Scientist: The starting design is an antibody Fv against an H-type lectin domain-containing protein from Terfezia boudieri ATCC MYA-4762.

Target: MSTGQEFSLSLKVDSGTWSTENVRDGHPVGKTEGRILFSQKFTSVPTVIVSLTSADVSKEFNFRLKVFASHVNLEGFTVHANSWADTKIHSCGVSWLAIGH

Starting design: VH: QVQLQQSGPELEKPGASVKISCKASGYTFTDYDMNWVKQSHGKSLEWIGLIRPAYGDTSYNQKFRGKATLTVDKSSSTAYMDLLSLTSEDSAVYFCARDEFLGTVLAYWGSGTPVTVSS VL: DIELTQSPAIMSASPGEKVTMTCSASSSVDYVHWYQQKSGTSPKRWIYDTSNLASGVPGRFSGSGSGNSYSLTISSVEAEDDATYYCQQFSGDKYTFGSGTKVEIK

This is the structural model for those sequences.
């Protein structure tokens, strides 16, 4: 007679949005970042993808923008929206997706 | 080779103003933000603010609003900081420091400009 | 605003000793950077993103930590390590520096 134990390795997905307006006082800045917390902890460091969903850009300057994630741990990650040189971004928004266990 | 050459020591009276310069070479001046940092008598460093040279927009530490004004001259690749209404509390070494594109480290620092405000 | 408190403020070490200093944040931060400043000179970028050594930094240096507590370790100090070390963070579009740890090599 065996006792049944369910061993489940379920894939966990978490997602959300973020905007530079969450952390800025409303004027353009070259580097903008924020901390995003997962709705529940992962048990191992998840894979995070960040995708640009909106940008309000100055018509007078060139467009240079990189959105990305860094410092990913079990509880969250740092989202970035960086511009450089003559780029003037009024705001941008991203969607993010985390996949792991 | 990136170099940030700052103007020399300043000795001023209370109530005066001073303008400190930071001449950049070895990189495209308009590609990076220029930061300014105060160091009081070997104590901790305080961030004053930054300027984006391409269009002159600034961001200030609230503590230094009304005290410091940041400008640039793109034709000479030079950043400036004006300190207004000097008091003895403004006596410090002031550094310019250039950032990186994708990081928040201040990668290159000027030689520093000592400012002494005597009564 | 976030405050970074470094400890100890001053320490002495003999060549070959292991040295550890800490940077404590008043609120959780995602990373810190470290600068080395020798007397009469400008700060130099030393460790970035908590644990990455800047170009030219000796392998005896290391950085670690998370949340509210970060550290810089020198596994076996040398005379040229005599300097003040500052941590720094960036959040809310502001740079904040630590109070500094002065390392004196005997």
């Amino acid at each position: 007679m065996s006792t049944g134990q369910e061993f489940s390795l379920s894939l966990k997905v978490d997602s959300g949005t973020w905007s530079t307006e969450n952390v800025r006082d409303g004027h353009p800045v070259g580097k903008t970042e924020g901390r995003i917390l997962f709705s529940q902890k992962f048990t191992s460091v998840p894979t995070v993808i960040v995708s640009l969903t909106s940008a309000d850009v100055s018509k007078e300057f060139n467009f240079r923008l990189k959105v990305f994630a860094s410092h990913v741990n079990l509880e969250g990650f740092t989202v970035h929206a960086n511009s450089w040189a003559d780029t003037k971004i009024h705001s941008c928004g991203v969607s993010w997706l985390a996949i792991g266990h | 080779q990136v170099q940030l050459q700052q103007s020399g020591p300043e000795l001023e009276k209370p109530g005066a103003s001073v303008k400190i310069s930071c001449k950049a070479s070895g990189y495209t001046f308009t590609d990076y933000d220029m930061n300014w940092v105060k160091q009081s008598h070997g104590k901790s460093l305080e961030w004053i603010g930054l300027i984006r040279p391409a269009y002159g927009d600034t961001s200030y530490n609230q503590k230094f609003r009304g005290k410091a004004t940041l400008t640039v001259d793109k034709s000479s690749s030079t950043a400036y900081m004006d300190l207004l209404s000097l008091t003895s509390e403004d006596s410090a070494v002031y550094f310019c420091a250039r950032d990186e594109f994708l990081g928040t480290v201040l990668a290159y620092w000027g030689s520093g400009t000592p400012v002494t405000v005597s009564s | 605003d976030i405050e970074l408190t470094q400890s100890p403020a001053i320490m002495s070490a003999s060549p070959g000793e292991k040295v550890t200093m800490t940077c404590s944040a008043s609120s959780s931060v995602d990373y810190v950077h470290w600068y080395q400043q020798k007397s009469g000179t400008s700060p130099k970028r030393w460790i970035y993103d908590t644990s990455n050594l800047a170009s030219g930094v000796p392998g005896r240096f290391s950085g670690s930590g998370s949340g509210n507590s970060y550290s810089l370790t020198i596994s076996s100090v040398e005379a040229e390590d005599d300097a003040t070390y500052y941590c720094q963070q960036f959040s809310g579009d502001k740079y904040t520096f630590g109070s500094g740890t002065k390392v004196e090599i005997k």

How does it sit?

Colleague: Every structure and binding outcome here is computed, with nothing measured. Numbering runs sequentially along each chain. Heavy CDR-H2 lies against the target loop from Ser83 to Lys88, while CDR-H3 reaches target Lys31, Lys66 and Trp84. The light chain meets target Glu33, Arg35, His71 and Thr78. We compare each design with the reference, the best so far.

Scientist: Light Tyr31, in CDR-L1, hydrogen-bonds to target Glu33 and packs against it and His71. Is Y31F likely to gain or lose affinity?

Colleague: It is predicted to lose a great deal, and no reliable pose emerges. Phenylalanine lacks the hydroxyl, so the bond to Glu33 may help seat this starting design.

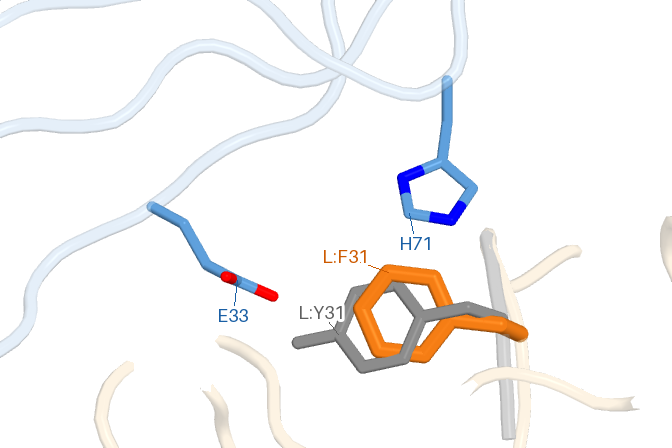
Light Y31F beside target Glu33 and His71, with the old side chain gray, the new one orange and target residues blue. In every panel, a dashed line is a polar contact in that particular model; only those that persist from model to model count as bonds in the text.

Scientist: Heavy Phe101, in CDR-H3, rests on target Trp84. Is the design a worse binder after F101Q?

Colleague: No, it is predicted to bind better and becomes the reference. Glutamine still rests on Trp84, so that contact apparently needs no aromatic partner. Light Tyr31 stops packing against Glu33. These contacts don't explain the gain.

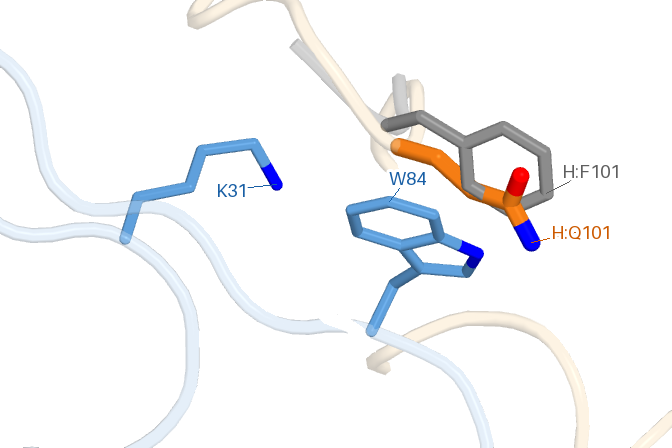
Heavy F101Q with target Lys31 and Trp84.

Scientist: Heavy Tyr55, in CDR-H2, lies against target Phe61, Asp86, Thr87 and Lys88 and hydrogen-bonds to the Thr87 backbone. Does Y55F leave binding better or worse?

Colleague: Worse, by prediction. The ring keeps its neighbors but loses the hydrogen bond, which probably matters when nothing else changes.

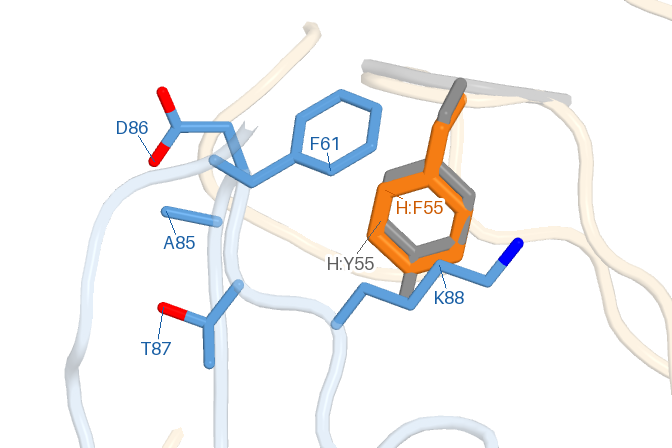
Heavy Y55F with target Phe61, Asp86, Thr87 and Lys88.

Scientist: In this reference, light Tyr31 bonds to target Glu33 and packs against His71. How would Y31F change the interaction now?

Colleague: It is expected to weaken it. Phenylalanine stays against His71 but cannot bond to Glu33, again suggesting that the hydroxyl helps in these surroundings.

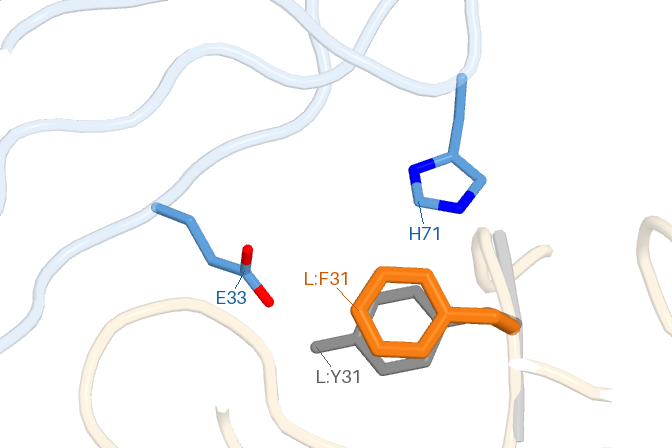
Light Y31F with target Glu33 and His71.

Scientist: Take heavy T30I with light D30G, Y31F and N52K. Heavy Thr30 grazes target Ala85 and Asp86. Light Asp30 salt-bridges to Arg35, bonds to Thr78 and packs against Arg35 and His71. Light Tyr31 meets Glu33 and His71 as before, and light Asn52 has no lasting contact. Is affinity likely to rise or fall?

Colleague: It is predicted to rise, making this the reference. Light Gly30 only brushes Arg35 and His71, but light Phe31 packs against both His71 and Thr78, and light Ser28 gains a hydrogen bond to Glu75. Heavy Ile30 and light Lys52 make no firm contact. Glycine may let CDR-L1 settle differently and accommodate phenylalanine, though no single replacement can take the credit.

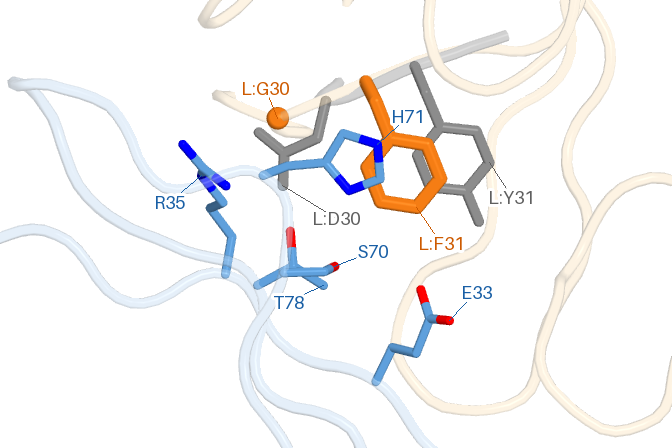
Light D30G and Y31F with target Glu33, Arg35, His71 and Thr78.

Scientist: Light Phe31 now covers target His71 and Thr78, and light Phe90, in CDR-L3, lies against Lys31 and Glu33. Do F31E and F90L make a worse binder?

Colleague: Yes, in the prediction. Light Glu31 and the light Gly30 backbone hydrogen-bond to His71, but the packing on Thr78 goes, as does that of light Asp49 on His71. Leucine keeps Phe90's partners. The new bonds may not repay the loss of aromatic surface.

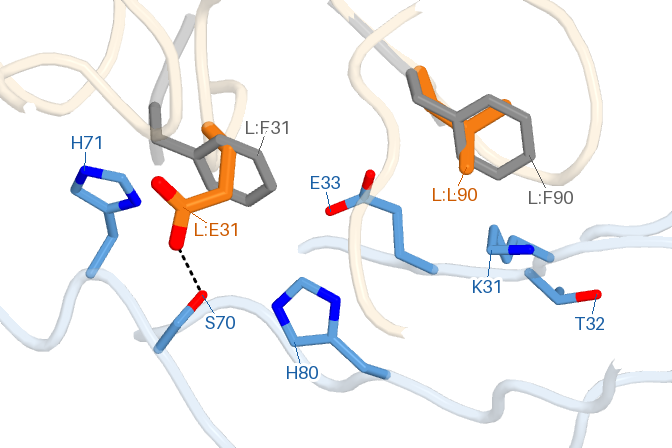
Light F31E and F90L with target Lys31, Glu33 and His71, the old binder laid onto the new pose.

Scientist: Consider heavy D31T, D57E and D99E with light G92R. Heavy Asp31 and light Gly92 bond backbone to backbone with target Ala85 and Glu33, respectively. Heavy Asp57 salt-bridges to Lys88, and heavy Asp99 to Lys31. Is binding better or worse?

Colleague: Much worse, as modelled. The heavy-chain links survive, with Glu99 also packing against Lys31. Light Arg92 loses the backbone bond and only skims Asn22, Val23 and Glu33, while light Ser28 releases Glu75. A bulky residue replacing glycine is a plausible cause, but it isn't isolated.

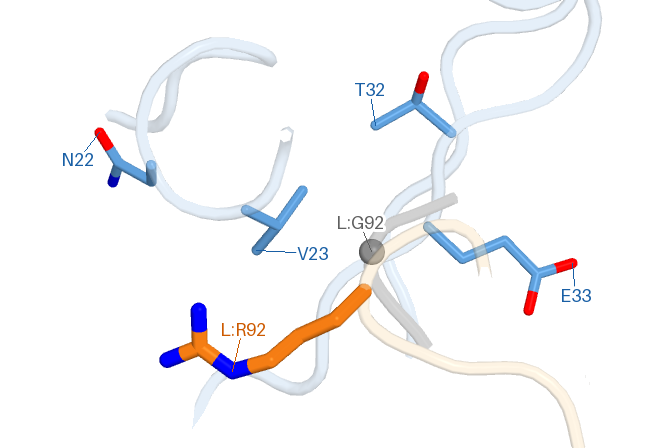
Light G92R with target Asn22, Val23, Thr32 and Glu33.

Scientist: Heavy Arg52, in CDR-H2, bonds to the target's Ser83 side chain and the Ser83 and Thr87 backbones, and lies against Trp84. Light Gly92 bonds to the Glu33 backbone. How would heavy R52K with light G92E change the interaction?

Colleague: It would be expected to weaken it sharply, with no dependable pose. Lysine keeps the charge but lacks arginine's flat, branched hydrogen-bonding group, and glutamate brings negative charge near Glu33. Either could be responsible.

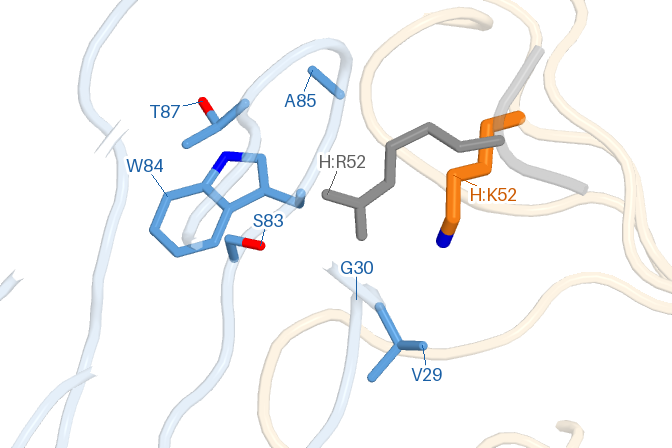
Heavy R52K with target Ser83, Trp84 and Thr87.

Scientist: Light Phe90 packs against target Lys31 and Glu33. Is F90I alone likely to gain or lose affinity?

Colleague: The prediction is a loss. Isoleucine keeps Glu33 but loses Lys31. The earlier leucine kept both in a design that also fell behind, so the broad ring itself may matter.

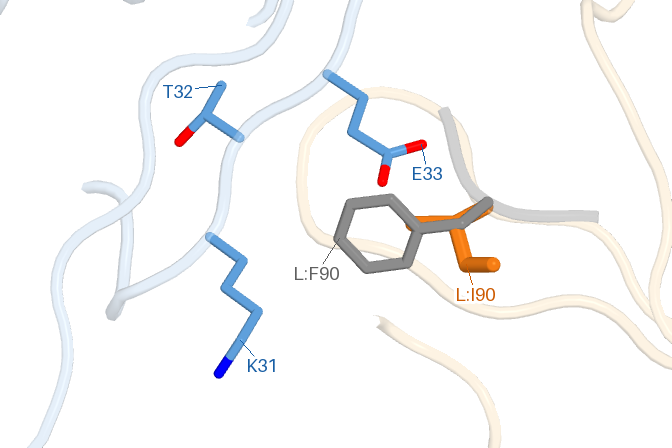
Light F90I with target Lys31, Thr32 and Glu33.

Scientist: Heavy Gly103, in CDR-H3, scarcely reaches target Lys31. Is the binder worse after G103T?

Colleague: No, predicted binding is about the same, so the reference stays. Threonine is equally marginal, and there seems to be room for it but little to grip.

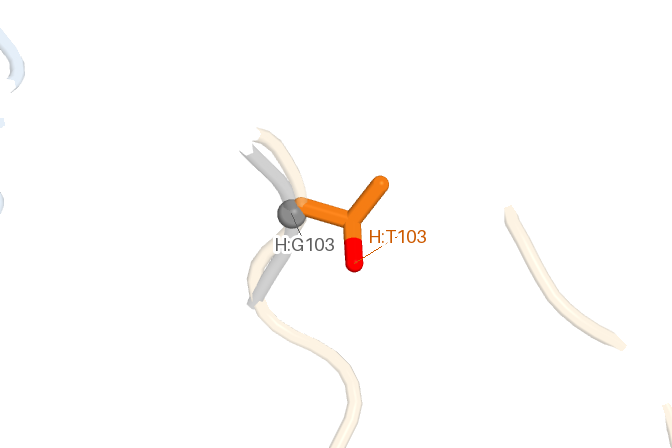
Heavy G103T, with no target residue close enough to be drawn.

Scientist: Heavy Ser59, in CDR-H2, grazes target Val29. Does S59Q leave binding better or worse?

Colleague: Neither; it is computed to be about equal and isn't kept. Glutamine still only grazes Val29, probably too peripheral to matter, and heavy Asp31 adds packing against Ala85 without evident benefit.

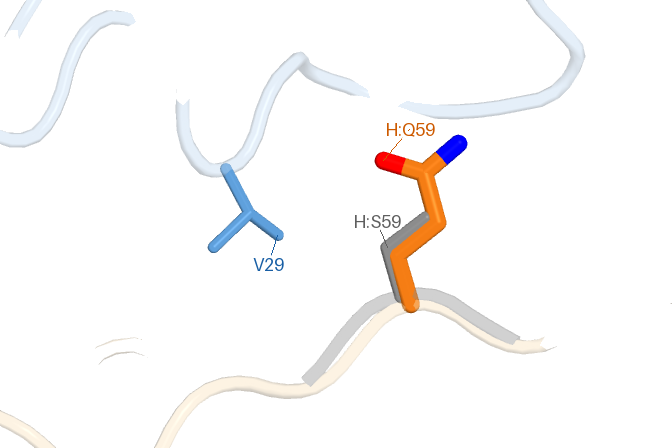
Heavy S59Q with target Val29.

Scientist: Take heavy T104K with light S28A, D93F and K94H. Heavy Thr104 brushes target Lys31 and Glu33. Light Ser28 bonds to Glu75, light Asp93 rests on Arg24, and light Lys94 salt-bridges to Asp25. How would the interaction change?

Colleague: It is predicted to weaken greatly, leaving no convincing pose. Alanine cannot make serine's side-chain bond, and mostly neutral histidine is a poor substitute in a salt bridge. Those losses may contribute, but the replacements can't be separated.

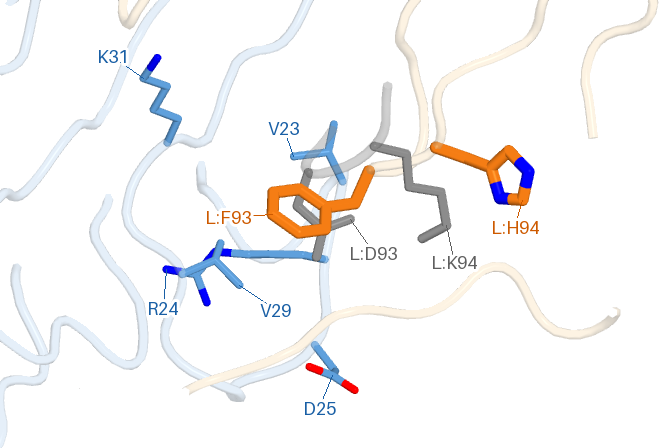
Light D93F and K94H with target Arg24 and Asp25.

Scientist: What about heavy Y55W and E100F with light F31W and D49G? Heavy Tyr55 sits against target Phe61 and Asp86 through Lys88, and the heavy Glu100 backbone bonds to Lys31. Light Phe31 covers His71 and Thr78, and light Asp49, in CDR-L2, touches His71. Is a gain or a loss likely?

Colleague: A large predicted loss, with no trustworthy pose. The bigger rings may crowd the interface while glycine removes support from His71, though the cause is unresolved.

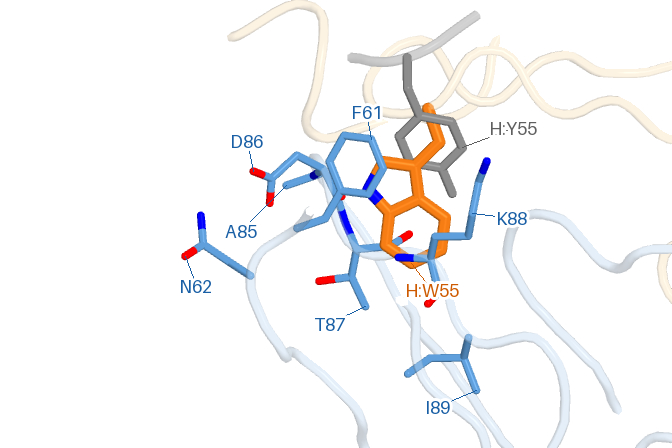
Heavy Y55W with target Phe61, Asp86, Thr87 and Lys88, the variant laid onto the earlier design's pose.

Scientist: Heavy Ala54, in CDR-H2, packs against target Asp86, and light Asp49 against His71. Do heavy A54H and light D49V make a worse binder?

Colleague: Yes, far worse by prediction, and the pose is again uncertain. Histidine may not fit where alanine did, or valine may suit His71 less than aspartate does.

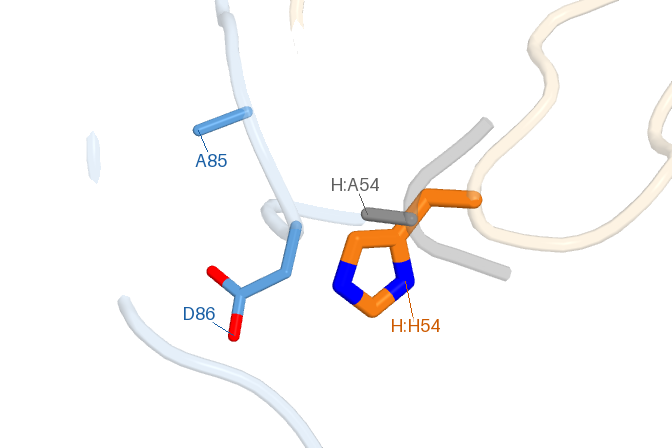
Heavy A54H with target Ala85 and Asp86.

Scientist: Heavy Thr58, in CDR-H2, skims target Val29, and heavy Leu102, in CDR-H3, packs against Lys66 and Trp84. Do T58I and L102Q leave binding better or worse?

Colleague: Better, as predicted, and this becomes the reference. Ile58 only brushes His27 and Val29, while Gln102 trades leucine's packing for a hydrogen bond to Asn82. An amide plausibly suits that polar strand residue, although the replacements come together and neither is isolated.

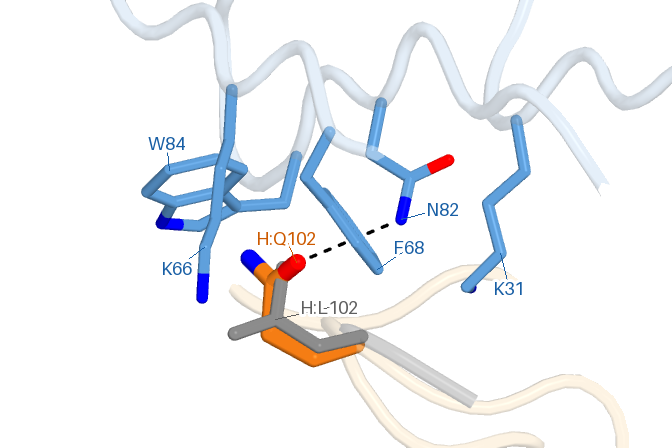
Heavy L102Q with target Lys66, Asn82 and Trp84.

Scientist: Consider heavy L50V, Y55V and E100D with light S28G. Heavy Leu50 rests on target Val29, heavy Tyr55 bonds to Thr87 amid Phe61, Asp86 and Lys88, the heavy Glu100 backbone bonds to Lys31, and light Ser28 bonds to Glu75. How would the interaction change?

Colleague: It likely wouldn't, according to the prediction, so the reference stays. Heavy Val50 and Asp100 keep their contacts. Heavy Val55 loses only Thr87, light Gly28 leaves Glu75 and grazes Arg35, and heavy Asp31 loses its bond to Ala85. Meanwhile heavy Asp57 packs against Lys88, and the heavy Gln101 backbone bonds to Lys31. These gains may offset the losses, so Tyr55's hydroxyl isn't indispensable in every setting.

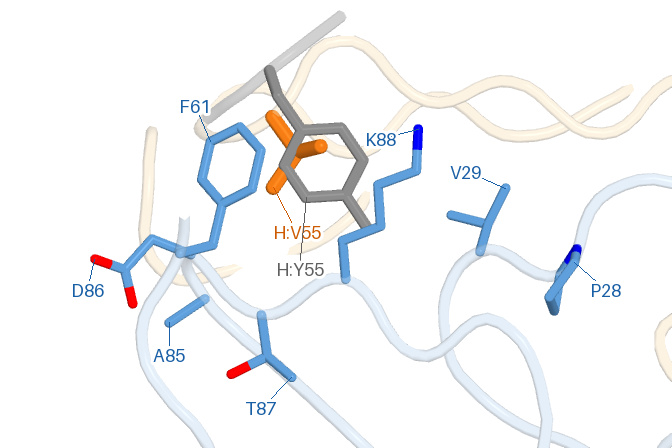
Heavy Y55V with target Phe61, Asp86, Thr87 and Lys88.

Scientist: Which design is best overall?

Colleague: The one carrying heavy T30I, T58I, F101Q and L102Q with light D30G, Y31F and N52K. It is predicted to bind far better than the start, with a confidently modelled interface.

Final design: VH: QVQLQQSGPELEKPGASVKISCKASGYTFIDYDMNWVKQSHGKSLEWIGLIRPAYGDISYNQKFRGKATLTVDKSSSTAYMDLLSLTSEDSAVYFCARDEQQGTVLAYWGSGTPVTVSS VL: DIELTQSPAIMSASPGEKVTMTCSASSSVGFVHWYQQKSGTSPKRWIYDTSKLASGVPGRFSGSGSGNSYSLTISSVEAEDDATYYCQQFSGDKYTFGSGTKVEIK

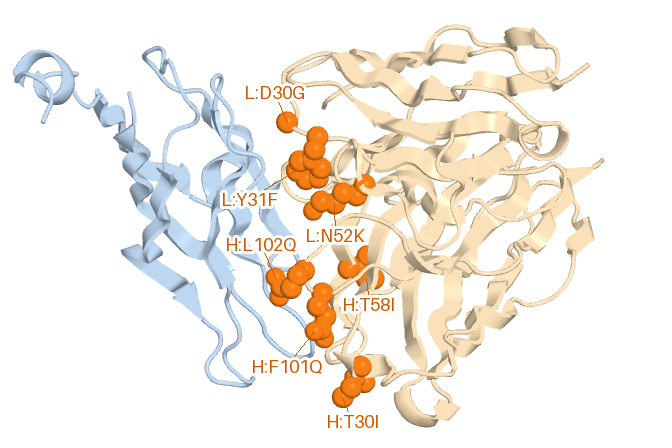
The whole final complex, with the target pale blue, the binder pale orange and side chains that differ from the start as orange spheres.

Scientist: So what does this target want from a binder?

Colleague: Against the target's Ser83 to Lys88 loop, the predictions favor heavy Arg52 for hydrogen bonding, a small residue at heavy 54, and tyrosine over phenylalanine at heavy 55. They favor glutamine at heavy 101 against Trp84 and, less certainly, at heavy 102 facing Asn82. The best design keeps complementary charges, with heavy Asp57 on Lys88, heavy Asp99 on Lys31 and light Lys94 on Asp25.

In the light chain, they favor Phe90 over Lys31 and Glu33, Gly92 against the Glu33 backbone, and an aromatic residue at 31 beside His71. That residue is tyrosine in the original surroundings, with phenylalanine favored only alongside the replacements that include light D30G. Heavy 59 and 103 appear tolerant.

The predictions discourage removing those tyrosine hydroxyls in isolation or swapping light Phe90 for an aliphatic residue. More tentatively, since the evidence comes from combined replacements, they discourage adding bulk at heavy 54, heavy 55 or light 92, and stripping the carboxylate from light Asp49.